# Minibinder variants against a dinitrogenase cofactor biosynthesis domain protein

## The starting design and its pose

The starting design was a 74-residue minibinder that laid two helices, joined by a long loop, across a largely helical face of its target. That target was a dinitrogenase iron-molybdenum cofactor biosynthesis domain-containing protein from the TACK group, possibly just one domain of it.

Target sequence: MHRIAVGTEGEGGLDDVVSHRFGRAPKITIVDVDDDGKVVNVRVLDNPGASASGGAVVKAIQVLVNEGADAVVGPAFGPNAQAILEEMKVVNLTVPEGTKVREAVEAAVRELRSRS

Starting binder sequence: SSPKERLYARVFRERFEALVPRLSPIMRGSDGEKKLPPPGMSEAEAEARAAAVRRAVREFLRGMDEFKRRVDGQ

Predicted complex (target, then binder):
């Protein structure tokens, strides 16, 4: 089973759009995918980074770490965010602006499988 | 979950939360997700900041590994 985290522009869910500002995305969507590629669970969490006075990115990453995400999908990540994700063994994947969560999850699952 | 698993998860969350204020000054704000260093920052300075972040996270993970072994040994 794979767990994918995606910052979203709106209320979250599979039909929402991937946010290009991960740290300040209003919601984080957590998607569980089984070994057959089927989505088996979707959860939407508030992002504590969205209202943070500072450290938005690391607070958003705290959500991923606490949830046990295997991958995060968003826009390009800076070197400091990348350093945290790499040490925590969270795969990060960049997708184009306007990508829907559903497509982002499919891409992340392909990436996770290619590394196994 | 077992009492040991609940204790580990609580300590993990508490210690990671304590790490956040140490990382925030090193990391850029909400827009610090750019791949390039900020204007006016040398490549060497950007590398040193990323290395400091890696060290802090590795130290945290090492401490959690040690804690887990103590918990599992009880």

On binder helix 1, F12, R13, F16, V20 and L23 rested against target V65, N66, Q62, V58 and I84, respectively. Binder M27 lay among target V58, N80, A81 and I84. On helix 2, binder V53, V57 and L61 covered a patch around target I84 and M88, while binder R54 and R58 formed salt bridges with the acidic edge at target E86 and E87. The backbones of binder I26 and A50 hydrogen-bonded to target N80.

All structures and outcomes here were computed, and none was measured in a lab. Each step edited the best design so far, the incumbent, and was compared with it.

## The helical face

In step 1, following R54->F/L61->Y, the complex was predicted to be less stable. Binder R54 had paired with target E86 and E87, and binder L61 had rested on target M88. The variant could not be placed reliably. Losing the positive charge was a plausible cause, but the edits were not separated.

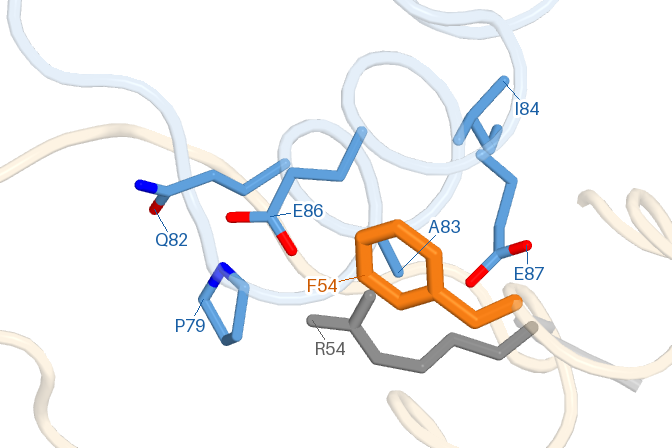
R54->F laid onto the earlier pose near target A83, E86 and E87, with the old side chain gray, the new one orange and target residues blue. These views use one predicted model apiece and draw its polar contacts as dashes; a bond that most other predictions lack is treated as absent in the text.

In step 2, I26->W was predicted to be highly detrimental to binding. Binder I26 had hydrogen-bonded to target N80 through its backbone. No trustworthy pose emerged for the variant, so crowding of that spot by the large indole ring remained a guess.

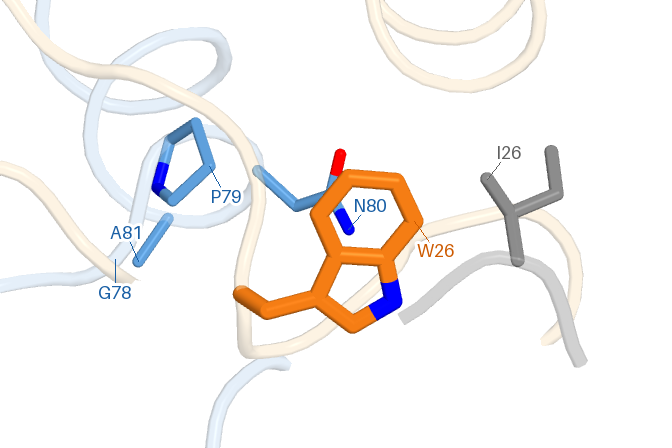
I26->W laid onto the earlier pose, beside target G78, P79, N80 and A81.

The F12->L variant of step 3 was predicted to bind more avidly, and it became the incumbent. Leucine kept the contact with target V65, while binder F16 gained packing against target I61, I84 and M88. Binder I26 lost its bond to target N80, and binder M27 left target A81. The smaller side chain may have let F16, one turn away, settle into the hydrophobic patch.

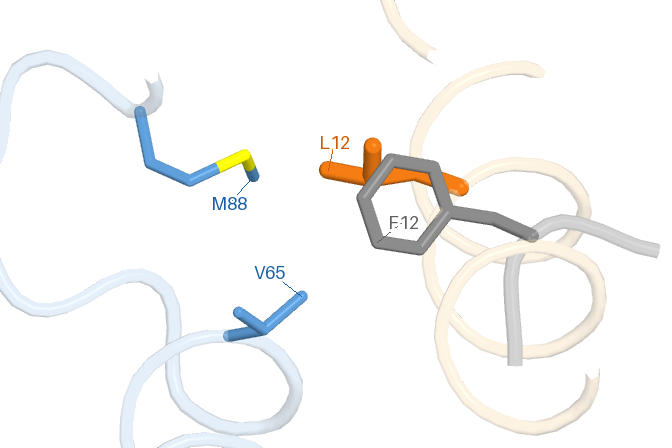
F12->L with target V65 and M88.

## The loop and the acidic edge

After E33->W in step 4, the binder was expected to hold the target far more loosely than the incumbent did. The glutamate had lain against target R21 and hydrogen-bonded to the backbone of target F22 and G23. Tryptophan traded those bonds for packing on target R21, F22, P75, A76 and F77. Farther away, binder L12 lost target V65, and binder R54 and R58 lost their salt bridge and packing, respectively, with target E87. Fitting this ring apparently disturbed both helices.

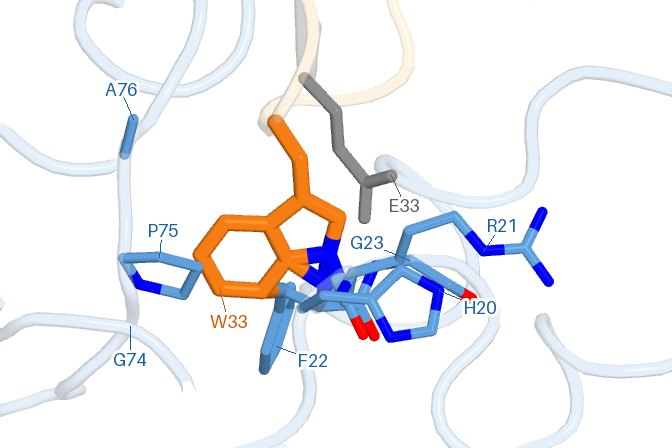
E33->W with target R21, F22, G23, P75 and A76.

Predicted affinity after R54->I, step 5, was greatly reduced. The arginine had lain along target A83 and paired with target E86 and E87, whereas the variant's placement was uncertain. Isoleucine is short, branched and uncharged. Consistent with step 1, this suggested that the acidic edge needed a long, positive partner.

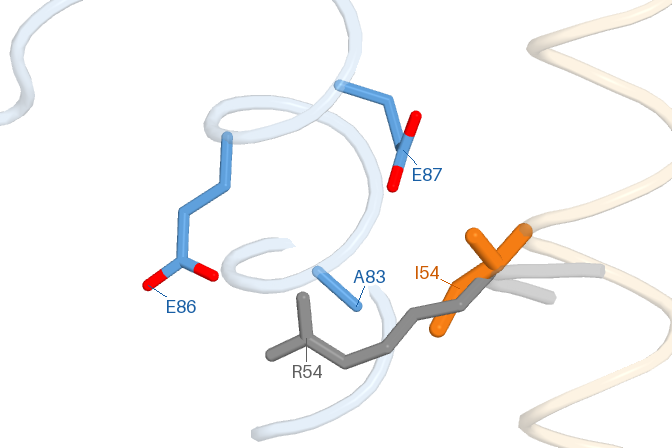
R54->I with target A83, E86 and E87.

In step 6, L23->I/D31->L left the binder's modelled hold much looser. Binder L23 had packed against target V58 and I84, which isoleucine only grazed. Binder D31 had brushed target V57, while L31 pressed on target N80, and the salt bridge from binder R54 to target E87 disappeared. Poorer helix packing, a nonpolar group against a polar amide, or both could have been responsible.

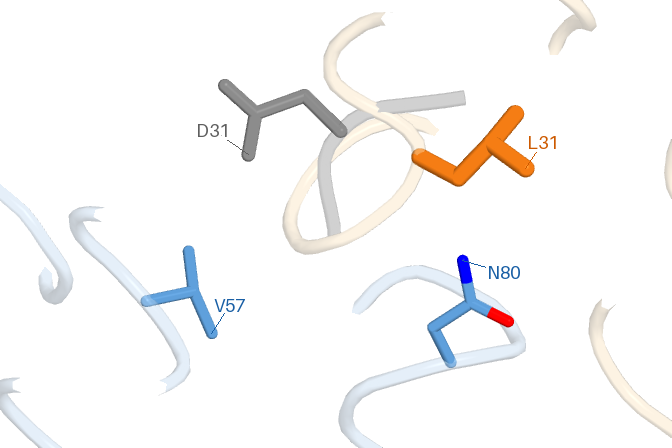
D31->L with target V57 and N80.

## Along helix 1

Following R13->N in step 7, the complex was computed to be less stable. Either side chain touched target N66. Binder M27 regained target A81, but binder F16 lost target I61 and M88. This undid part of the packing gained in step 3, which may explain the decline.

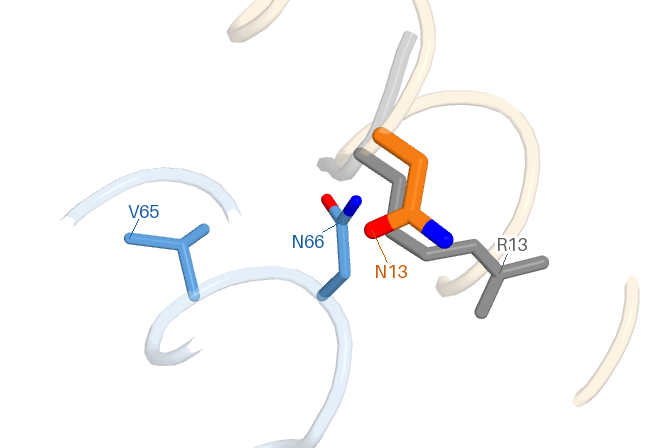
R13->N with target V65 and N66.

In step 8, S24->I was predicted to benefit binding and was carried forward. Serine had scarcely reached target G55 and V58, whereas isoleucine packed against both, although binder L23 gave up target V58. A larger nonpolar side chain probably filled the space beside the glycine better.

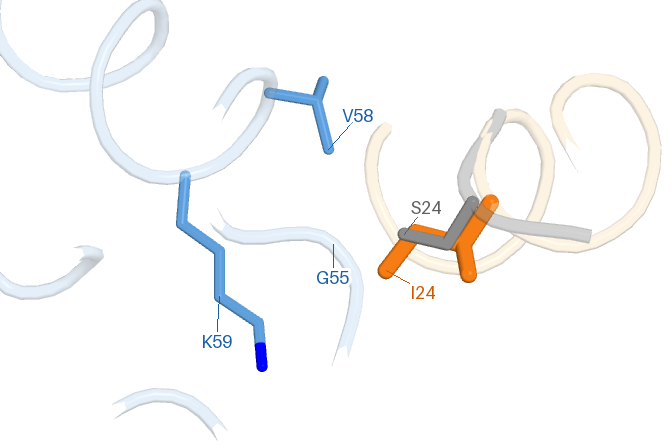
S24->I with target G55, V58 and K59.

## The loop and its flanking helices

The E33->D/A50->T variant of step 9 was predicted to bind more avidly, and it took over as incumbent. Aspartate kept the hydrogen bond to the target G23 backbone but shed glutamate's other contacts with target R21, F22 and V57. Threonine, like alanine, rested on target P79, but bonded to target N80 through its side chain rather than its backbone. Binder L23 also recovered target V58. Neither edit could be credited alone.

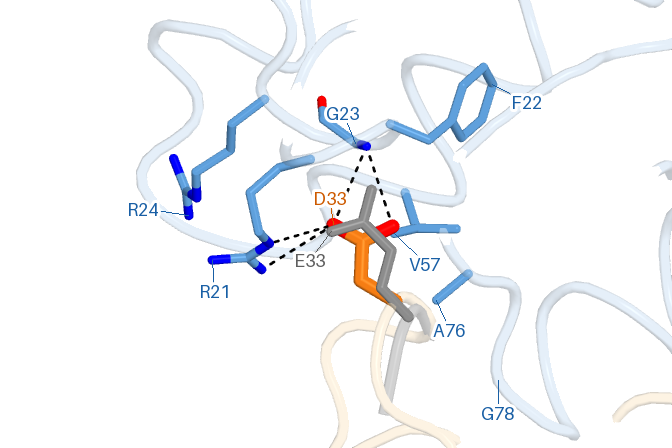
E33->D with target R21, F22, G23 and V57.

After K35->I in step 10, the binder was predicted to hold on about as tightly as the incumbent, which stayed. Lysine had skimmed target F77, G78 and P79, and isoleucine settled on target A76. This small nonpolar contact brought no evident gain.

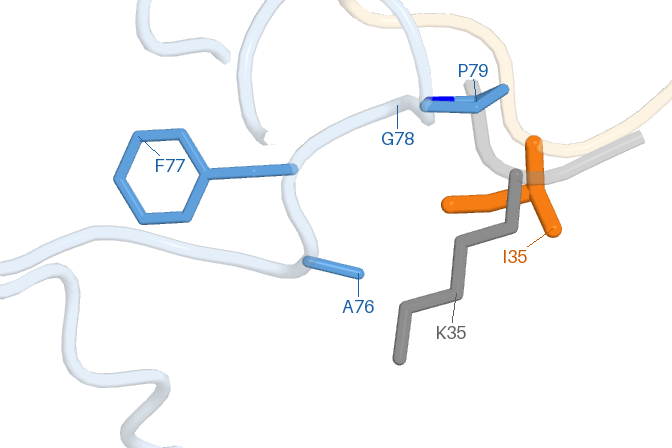
K35->I with target A76, F77, G78 and P79.

Computed affinity after L12->M, step 11, was essentially unchanged, so leucine was retained. The flexible methionine lay on target M88 instead of target V65, apparently an even exchange of hydrophobic contacts.

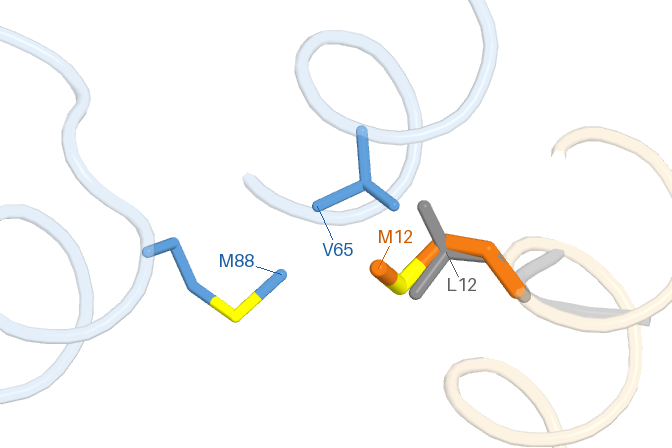
L12->M with target V65 and M88.

In step 12, G32->Q/L61->Y left the predicted hold about as it was, and was not kept. Binder G32 had shared a backbone hydrogen bond with target G78, while glutamine only brushed target R21 and R24. Binder D33 also lost its bond to target G23. Tyrosine covered target E87 and M88, as leucine had. On helix 1, F16 exchanged target I84 for I61, and binder E17 went from packing on target Q62 to a backbone hydrogen bond with it. Gains and losses may have cancelled.

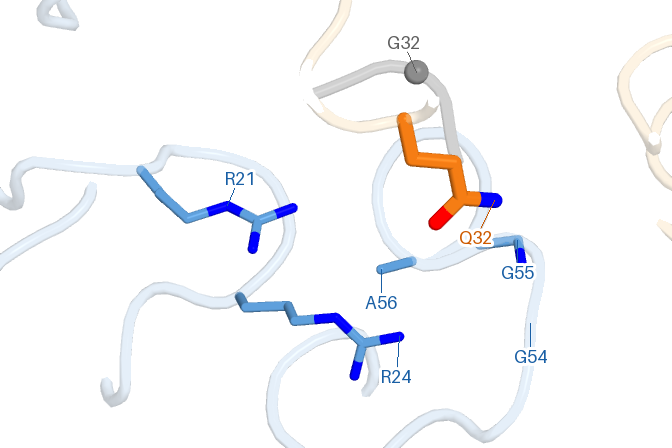
G32->Q near target R21, R24 and G55, with the old binder laid onto the new pose.

Following L12->E/E17->V in step 13, the modelled complex was about equally stable, and the incumbent remained. Binder E12 left target V65 and hardly reached target M88, while valine preserved the contact with target Q62. Binder F16 gained target I61, binder L23 gained target I84, and binder D31 formed a backbone bond with target V57, but binder I24 lost target V58. In this pairing, a hydrophobic residue at position 12 seemed dispensable.

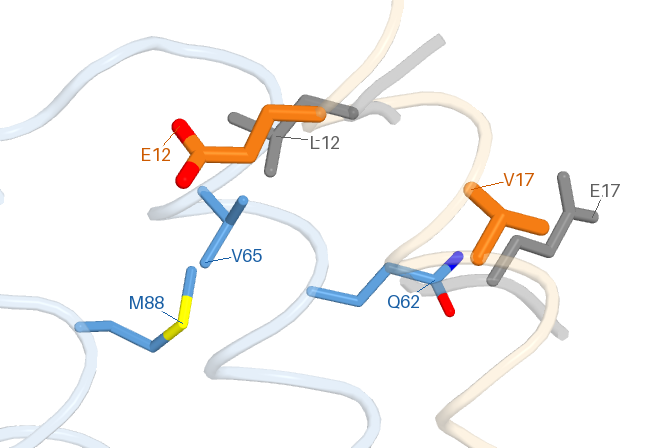
L12->E/E17->V with target Q62, V65 and M88.

In step 14, K34->N was predicted to be neutral for binding and was not adopted. Both side chains made only glancing contact with target G78 and P79, so there was probably little to gain or lose.

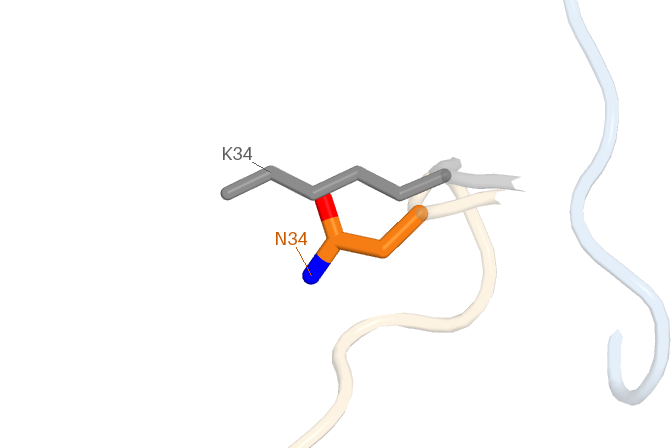
K34->N, with no target residue close enough to be drawn.

The E17->R/D33->Y variant of step 15 was expected to bind about as well as the incumbent, and was set aside. Arginine lay against target Q62 as glutamate had. Tyrosine gave up the bond to target G23 and found no lasting partner. Unless arginine compensated, that bond was not essential, and tryptophan's cost in step 4 probably went beyond lost hydrogen bonds.

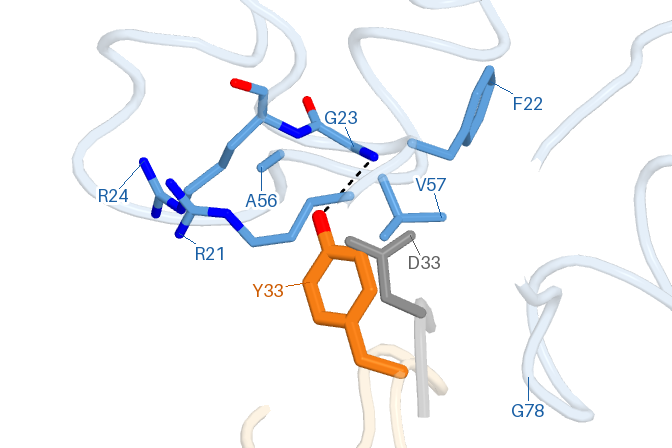
D33->Y with target R21, F22, G23 and R24.

After D31->T in step 16, the modelled binder held on about as tightly as the incumbent, so aspartate stayed. A salt bridge to target R24 gave way to a faint touch on target G78. That charge pair seemed to contribute little, as is common in flexible loops.

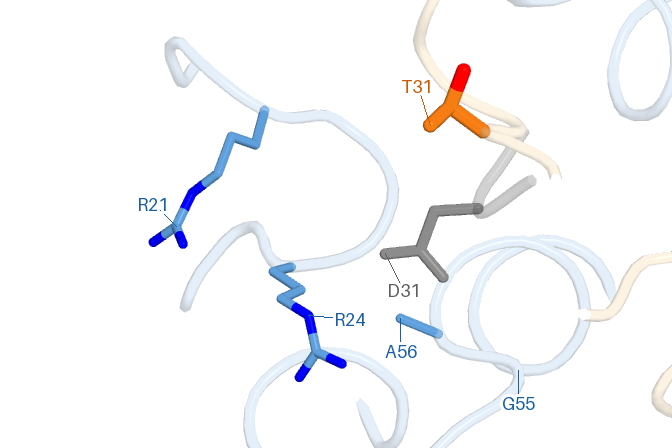
D31->T with target R21, R24, G55 and A56.

Predicted affinity after R49->Q, step 17, was improved, and the edit was kept. Arginine had only grazed target N80, whereas glutamine hydrogen-bonded to it. Amides can both donate and accept such bonds, and this pairing plausibly outweighed the lost contact between binder I24 and target V58.

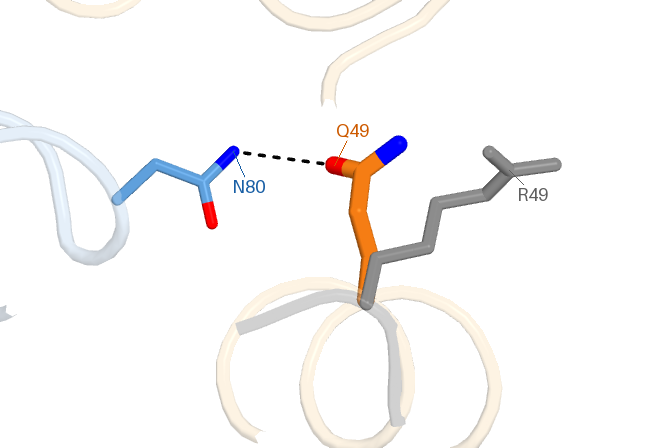
R49->Q with target N80.

## The whole interface

The best design overall carried F12->L/S24->I/E33->D/R49->Q/A50->T. It ranked far above the start, with a confidently predicted interface.

Final binder sequence: SSPKERLYARVLRERFEALVPRLIPIMRGSDGDKKLPPPGMSEAEAEAQTAAVRRAVREFLRGMDEFKRRVDGQ

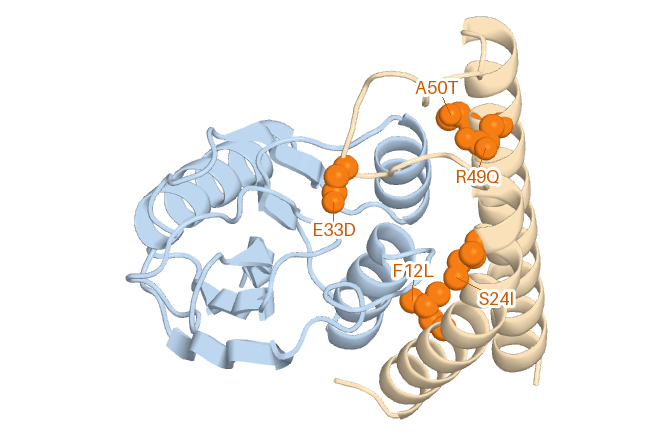
The final complex, with the target pale blue, the binder pale orange and the side chains that differ from the start as orange spheres.

The predictions favored a hydrophobic core, with binder F16, V20, L23, M27, V53, V57, F60 and L61 covering the surface around target V58, V65, I84 and M88. At its margins, they preferred leucine to phenylalanine at binder position 12, arginine to asparagine at 13, and isoleucine to serine at 24. The best design kept binder R54 and R58 against the target's acidic edge, and offered target N80 neutral hydrogen-bonding partners in binder Q49 and T50, the latter tested only alongside D33.

In the binder loop, D31 and D33 paired with target R21 and binder G32 bonded to the target backbone, although the loop tolerated several substitutions. The predictions argued against tryptophan at binder position 26 or 33, a hydrophobic replacement for R54, and the L23->I/D31->L combination.